# A minibinder for the ribonuclease VapC

The target is the ribonuclease VapC from Pseudomonadota: MSMAPLVFVDTNVLLYAFDDREPVKRDAARAWLRACWARRCGRVSNQVLHEFYWNARKKFSSALSAGDARAEVRRYQLWQPWQTDHATVESAWAVESRWGLSYWDALMVAAAQQQACTHLLTEDLQHGQTIDSLRIVNPFLQGPELLDEFAA

The starting binder: NKRKERIKELKEKLDELQDEYDDAEEKLAKAIAEASSSSSAEAKEKAEAIANSEKQKMNDVMFEIVDEKFKLLREQ

Folding the sequences together gives this model.
């Protein structure tokens, strides 16, 4: 039986959706986010949302008010963000050692694994790589039509 | 002009959707509270069914909100 997809979304994908200076990446990020919302298959962690808010305030304050950035964070509570705990940190250390990732990338991978995600949507790791059961997808090389390969 | 009219309509739609979302969220909170305080298995099951229905509505409305928000951002 084919598994339903669960897509962990990297912080930068959330940010690109508001970045009018990168219109191609903006539109790609928006398409992926729409698909994740439509299929209810999107996942994040508290780390992702903390990073999103901080960067939105520092880099996009003219395009995204504090109120709008907070509204985005509130909306993502529907994805039940993974609350990084020490068990997740232990898993991240194992990922860091085995795969040679930076700590922050390893922490993101561990959060995705703890949620049984099937895909990790990020620009910063190798598109097509599989880390254990987690498939890395670069949203700017592969569109959300990938999800059509799985049952609704 | 036509662009300004589309922006106004999108903002009005987003306000309506936000009201629908807030209403469902309030009903969800009430249903959760009723389920938690109920001593009757029948009353608890009814409250849980209402909670599930309102959660589904919240998800459906949120997708519409996200979709309309991206349309609004494209017009601005």

All structures and outcomes here come from computation, and no affinity has been measured.

## The target's Arg40 and Leu78

Is tyrosine in place of the binder's Asn59 predicted to improve on the starting design?

No, it is predicted to be a large step backward. Asn59, on the second helix, rests against the target's loop residue Arg40. The variant has no reliable pose, so the contacts cannot show what goes wrong.

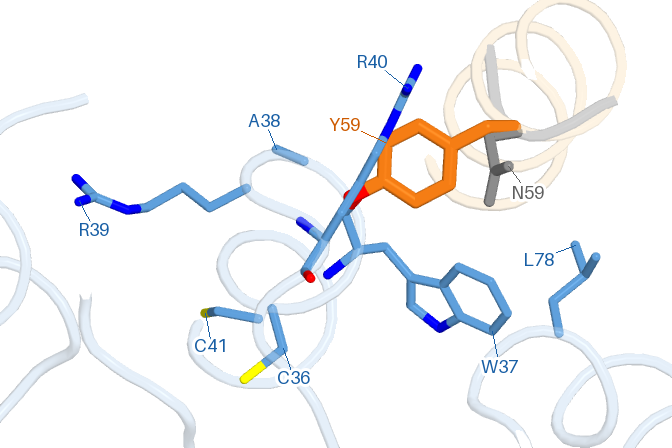
Tyrosine (orange) in place of Asn59 (gray), laid onto the earlier pose, with target residues including Trp37, Arg40 and Leu78 in blue. These views use one predicted model apiece and draw its polar contacts as dashes; the description keeps to bonds found in a majority of the models.

Could arginine in place of Met58 give the binder a tighter hold?

No, the modelled hold is far looser. Met58, on the same helix, only grazes the target's Leu78. Arginine finds no lasting partner, and the binder sits differently. An added positive charge may be unwelcome near this arginine-rich surface.

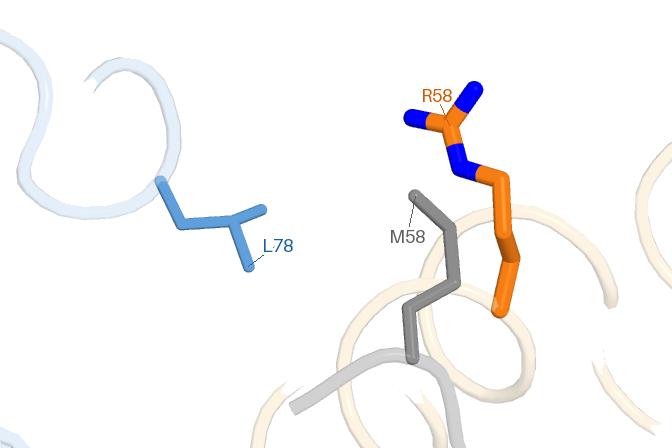
Arginine in place of Met58, with the target's Leu78.

Would tyrosine in place of Met62, with aspartate in place of Ile65, strengthen the binder's grip?

No, the predicted grip is much weaker. Met62 lies against the target's Trp37, Arg75 and Leu78, and Ile65 also touches Arg75. No dependable pose emerges for the variant. A rigid ring may fit worse than flexible methionine, or aspartate may spoil a greasy contact, but the two effects cannot be separated.

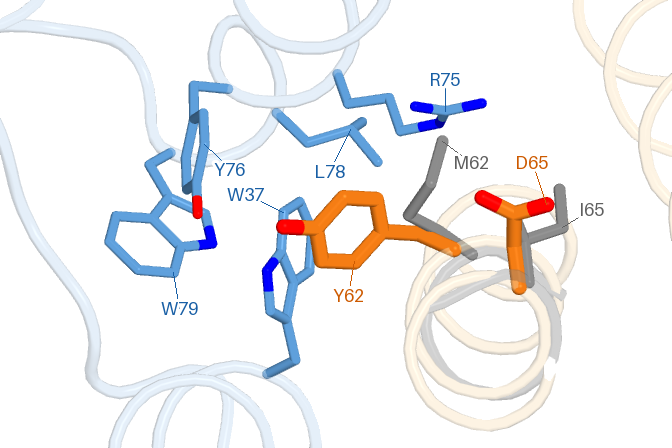
Tyrosine in place of Met62 and aspartate in place of Ile65, laid onto the earlier pose near the target's Trp37, Arg75 and Leu78.

Does the variant with glutamate in place of Lys55 and tyrosine in place of Asp60 show enhanced predicted affinity?

No, predicted affinity is greatly diminished. The binder's Lys55 merely brushes the target's Gln80, while Asp60 forms a salt bridge with the target's Arg40. In the variant the pose changes: Glu55 pairs with Arg40 and touches Leu78, and Tyr60 leans on the target's Arg34. A replacement salt bridge may be worth little if the whole binder shifts.

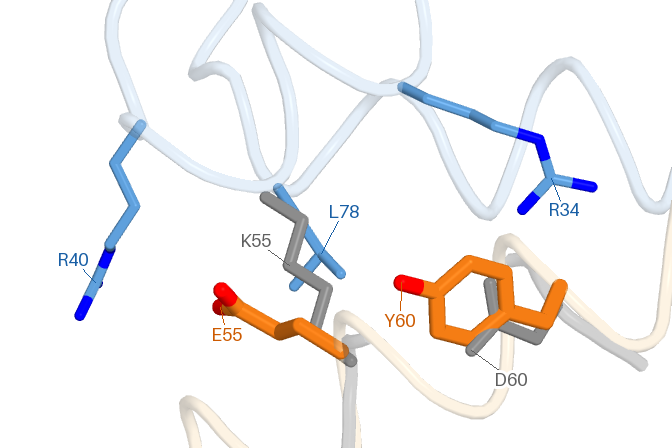
Glutamate in place of Lys55 and tyrosine in place of Asp60, with the old binder laid onto the new pose beside the target's Arg34, Arg40 and Leu78.

## Around the target's Arg34

What do arginine in place of Leu28 and valine in place of Phe63 do to predicted binding strength?

Predicted strength increases, and this becomes the best design so far. Leu28, on the binder's first helix, has no stable contact, and arginine there just reaches the target's Leu78. Phe63 covers the target's Arg34, Trp37 and Ala38, whereas valine keeps only Ala38.

Elsewhere, the binder's Gln18 gains a hydrogen bond to the target's Arg75, Met58 settles against Leu78, and Val66 takes over from Phe70 against Arg34. The smaller valine may let the helix seat better, though neither mutation can be credited alone.

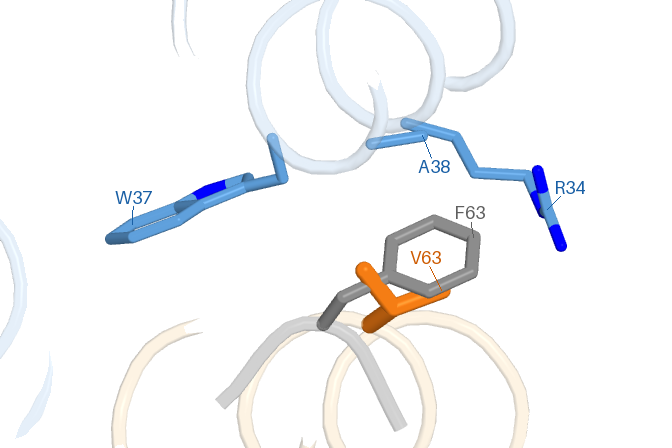
Valine in place of Phe63, with the target's Arg34, Trp37 and Ala38.

Is methionine in place of Ile65, with serine in place of Asp67, predicted to improve on the best design so far?

No, it is a major predicted setback. Methionine makes fuller contact with the target's Arg75 than isoleucine does. However, Asp67 lies against the target's Arg34 and forms a salt bridge with it, while serine scarcely reaches it. The binder's Phe70 regains Arg34, and Lys69 loses close contact with the target's Glu72. The missing salt bridge is a plausible cause, though two residues change.

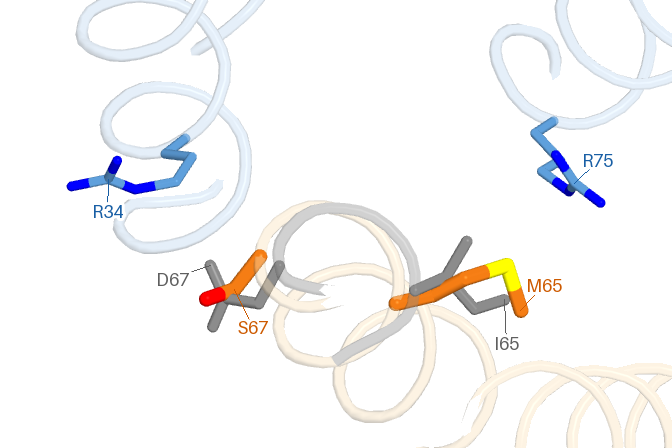
Serine in place of Asp67 and methionine in place of Ile65, with the target's Arg34 and Arg75.

Could threonine in place of Asp67 give the binder a tighter hold?

No, the computed hold is much looser, and no convincing pose remains. Threonine can form hydrogen bonds but has no charge to pair with the target's Arg34. This single mutation supports the idea that the salt bridge matters.

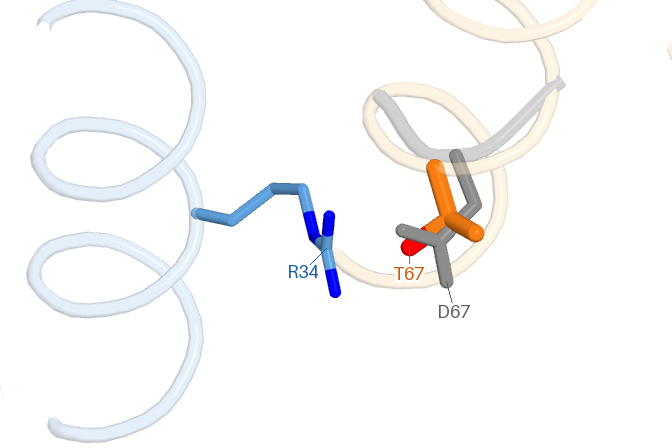
Threonine in place of Asp67, with the target's Arg34.

Would tryptophan in place of Asp67 strengthen the grip?

No, it greatly weakens the modelled grip and leaves the pose uncertain. An aromatic ring can stack against arginine, but that does not appear to compensate at the target's Arg34. All three replacements for Asp67 remove its negative charge, the likeliest common explanation.

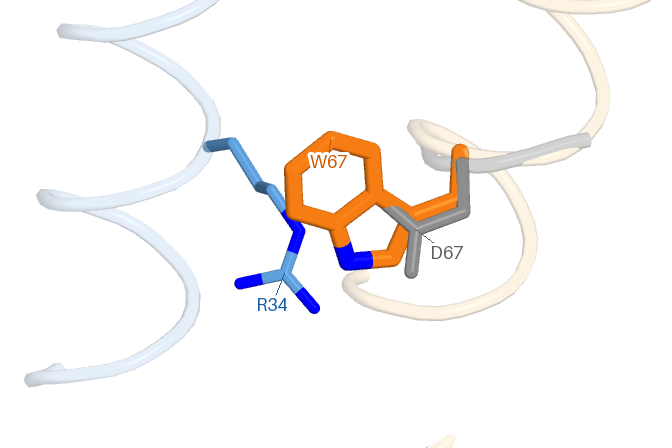
Tryptophan in place of Asp67, laid onto the earlier pose beside the target's Arg34.

## From the target's Arg40 loop to Trp37 and Arg30

Does aspartate in place of Gln56 enhance predicted affinity over the best design so far?

Yes, predicted affinity is enhanced, and the mutation is kept. The binder's Gln56 offers the target's Arg40 a hydrogen bond. Aspartate sits against that arginine and makes both a salt bridge and a backbone hydrogen bond, so charge pairing probably explains the gain. The binder's Lys55 and Asn59 also meet the target's Leu78, while Tyr21 leaves it.

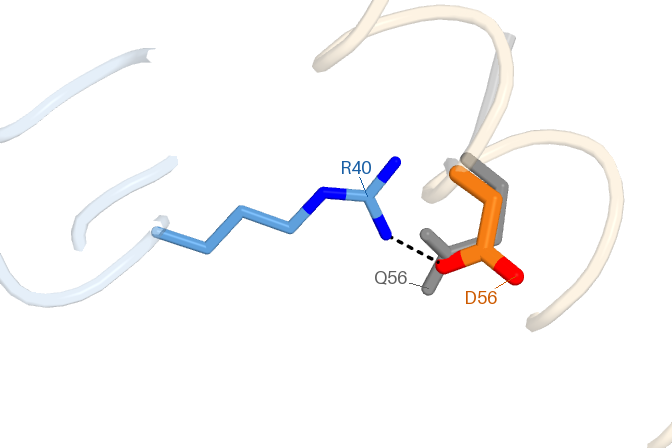
Aspartate in place of Gln56, with the target's Arg40.

How does leucine in place of Val66 affect predicted binding strength?

It increases predicted strength, and this variant is now the best design so far. Both side chains touch the target's Arg34 and Trp37, but leucine is longer and may fill the space better. It is also more at home in a helix.

The binder's Tyr21 now lies against the target's Arg75 and hydrogen-bonds to its backbone, and Val63 reaches Arg34. In exchange, the binder's Asp56, Asn59 and Lys69 lose some packing against Arg40, Leu78 and Glu72, respectively.

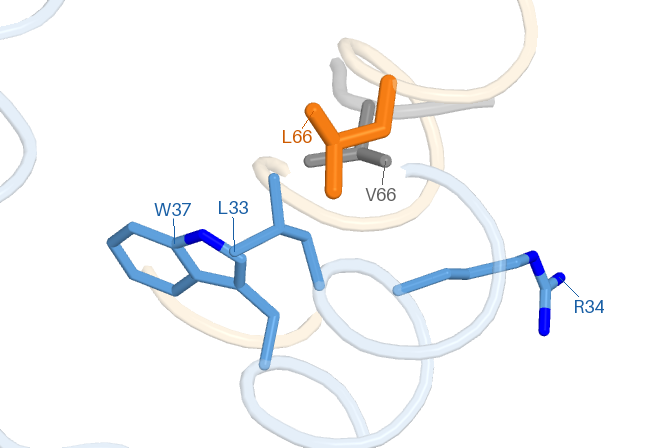
Leucine in place of Val66, with the target's Leu33, Arg34 and Trp37.

Is tyrosine in place of Phe70 predicted to be an improvement?

No, the two designs are predicted to be roughly equal, so phenylalanine stays. Either ring rests on the target's Arg30, and tyrosine's hydroxyl picks up no new partner.

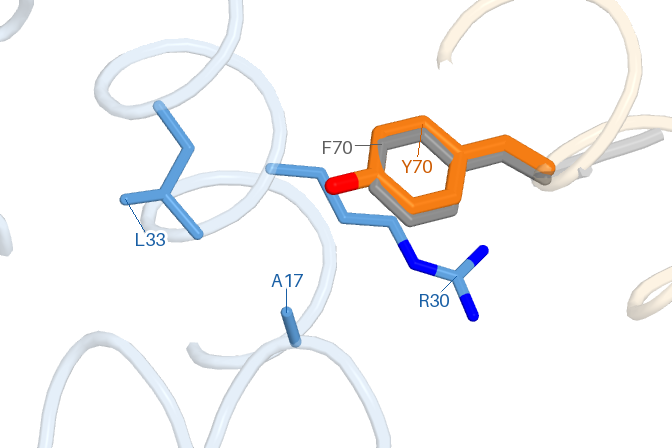
Tyrosine in place of Phe70, with the target's Ala17, Arg30 and Leu33.

Could tyrosine in place of Asn59 tighten the hold of the best design so far?

No, the predicted hold stays similar, and asparagine remains. Tyrosine extends the contact from the target's Arg40 to Trp37, Leu78 and Trp79, while the binder's Arg74 moves away from both the attracting Asp27 and the repelling Arg26 of the target. The same mutation fares very badly in the starting design, so its effect depends on the rest of the binder.

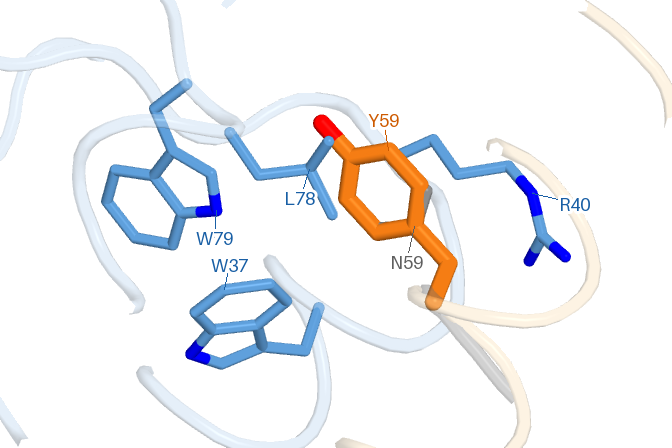
Tyrosine in place of Asn59, with the target's Trp37, Arg40, Leu78 and Trp79.

Would tryptophan in place of Val63 strengthen the grip?

No, the expected grip is far weaker, with no trustworthy pose. Valine now nestles against the target's Arg34, Trp37 and Ala38, and tryptophan is probably too bulky for that spot. This agrees with the earlier gain by the variant that has valine in place of Phe63.

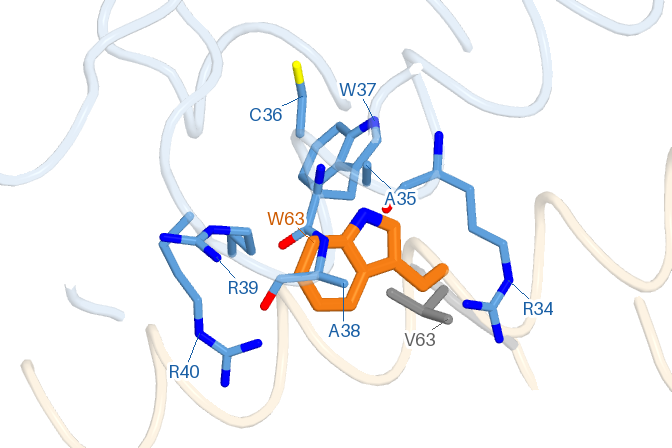
Tryptophan in place of Val63, laid onto the earlier pose near the target's Arg34, Trp37 and Ala38.

Does the variant with tyrosine in place of both Asn59 and Phe70 show enhanced predicted affinity?

No, predicted affinity is comparable, and neither mutation is kept. Tyr59 again spreads over the target's Trp37, Arg40, Leu78 and Trp79, and Tyr70 stays on Arg30. The binder's Tyr21 loses its hydrogen bond to the target's Arg75 backbone. The two mutations offer no more together than apart.

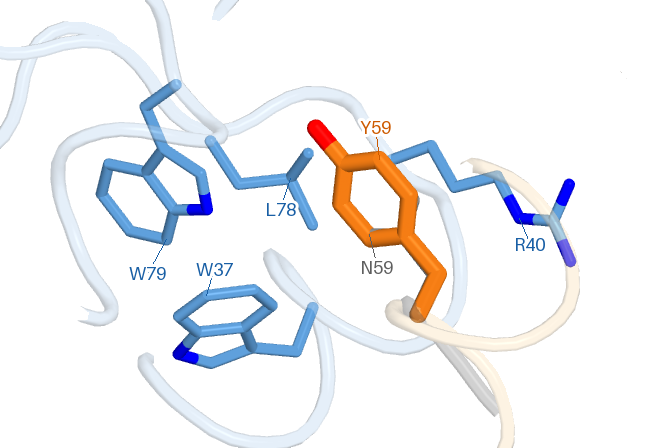
Tyrosine in place of Asn59, with the target's Trp37, Arg40, Leu78 and Trp79.

## The target's Arg75 and Glu72

What do glutamate in place of Gln18 and phenylalanine in place of Tyr21 do to predicted binding strength?

Predicted strength decreases. Both residues sit on the binder's first helix, facing the target's Arg75. Glutamate turns a hydrogen bond into a salt bridge, while phenylalanine keeps the ring contact but lacks the hydroxyl that bonds to Arg75's backbone. The binder's Phe70 gains the target's Ala17 and Phe18, and Leu66 loses Arg34. The lost contacts may outweigh the new ones, but neither mutation is tested alone.

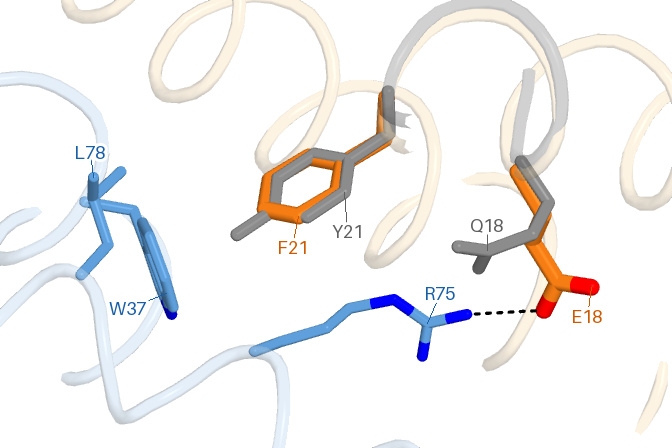
Phenylalanine in place of Tyr21 and glutamate in place of Gln18, with the target's Trp37, Arg75 and Leu78.

Is arginine in place of Lys69 predicted to improve on the best design so far?

No, it is a predicted step backward. Lys69 touches the target's Phe18 and forms a salt bridge with Glu72, despite the like charge of the target's Arg75 nearby. Arginine keeps both charge interactions but loses Phe18, as does the binder's Leu73. The binder's Arg74 also leaves the target's Arg26 and Asp27. The right charge alone seems insufficient here.

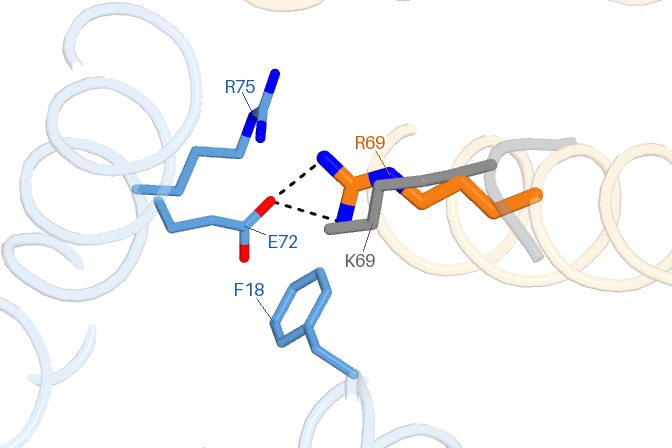
Arginine in place of Lys69, with the target's Phe18, Glu72 and Arg75.

Could histidine in place of Met62 give the binder a tighter hold?

No, the predicted hold is far looser. Histidine touches the target's Trp37 and Arg75, as methionine does, and even adds hydrogen bonds to both, while the binder's Leu66 loses the target's Arg34. The contacts alone hardly explain so large a drop. The site may need a flexible, nonpolar chain, which would also fit the poor result with tyrosine here.

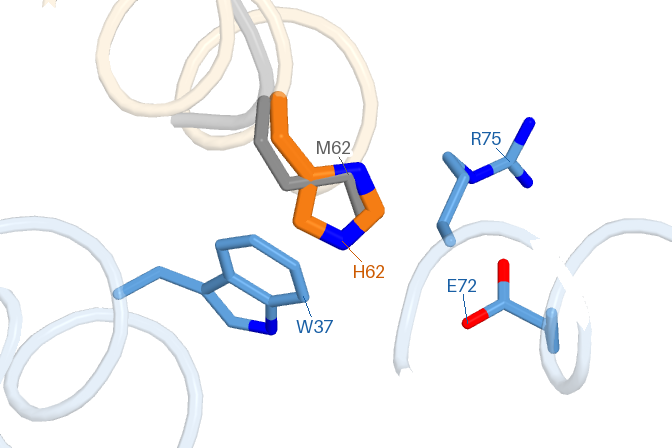
Histidine in place of Met62, with the target's Trp37, Glu72 and Arg75.

Would tyrosine in place of Lys69 strengthen the grip?

No, it weakens the modelled grip. Tyrosine keeps contact with the target's Phe18 and removes the repulsion from Arg75, but gives up the Glu72 salt bridge. The binder's Arg74 again loses the target's Arg26 and Asp27. Lysine probably does best because it alone of the three supplies both the charge and the Phe18 contact.

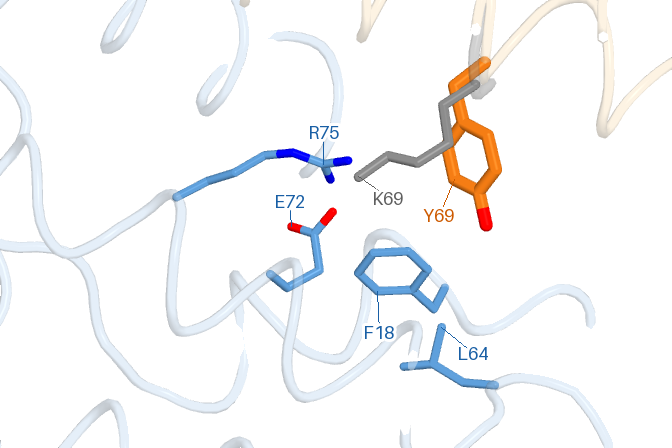
Tyrosine in place of Lys69, with the target's Phe18, Glu72 and Arg75.

## The whole interface

The best design overall has arginine in place of Leu28, aspartate in place of Gln56, valine in place of Phe63 and leucine in place of Val66. It is predicted to bind far better than the starting design, with a confidently modelled interface.

Its sequence: NKRKERIKELKEKLDELQDEYDDAEEKRAKAIAEASSSSSAEAKEKAEAIANSEKDKMNDVMVEILDEKFKLLREQ

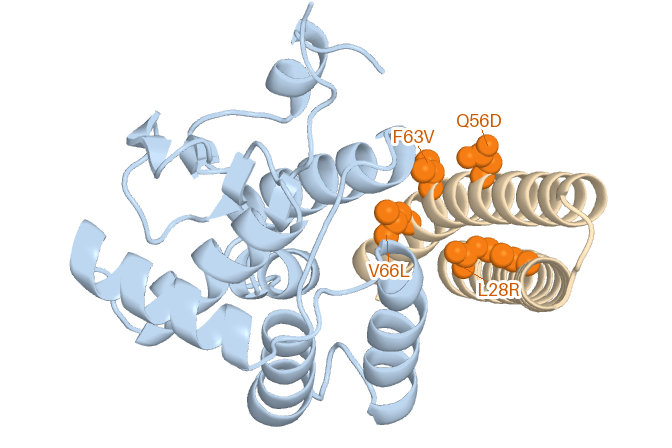
The final complex, with the target in pale blue, the binder in pale orange and the side chains that differ from the start as orange spheres.

What does this target want from a binder?

The predictions favor acidic side chains facing two of its arginines: the binder's Asp56 and Asp60 at Arg40, and Asp67 at Arg34. Around the target's Trp37 they favor nonpolar chains of moderate size, namely Met62, Val63 and Leu66, with Met58 against the target's Leu78.

They also favor keeping the binder's Lys69 between the target's Phe18 and Glu72, and the pair Gln18 and Tyr21 hydrogen-bonded to Arg75. Binder position 70 accepts phenylalanine or tyrosine, and position 59 tolerates tyrosine in the improved design, without gain.

The predictions argue against removing the charge at binder position 67, putting rings at 62, tryptophan at 63 or arginine at 58, and replacing Lys69 with arginine or tyrosine. They give no reliable reward for extra contacts, especially when these displace existing ones or shift the pose.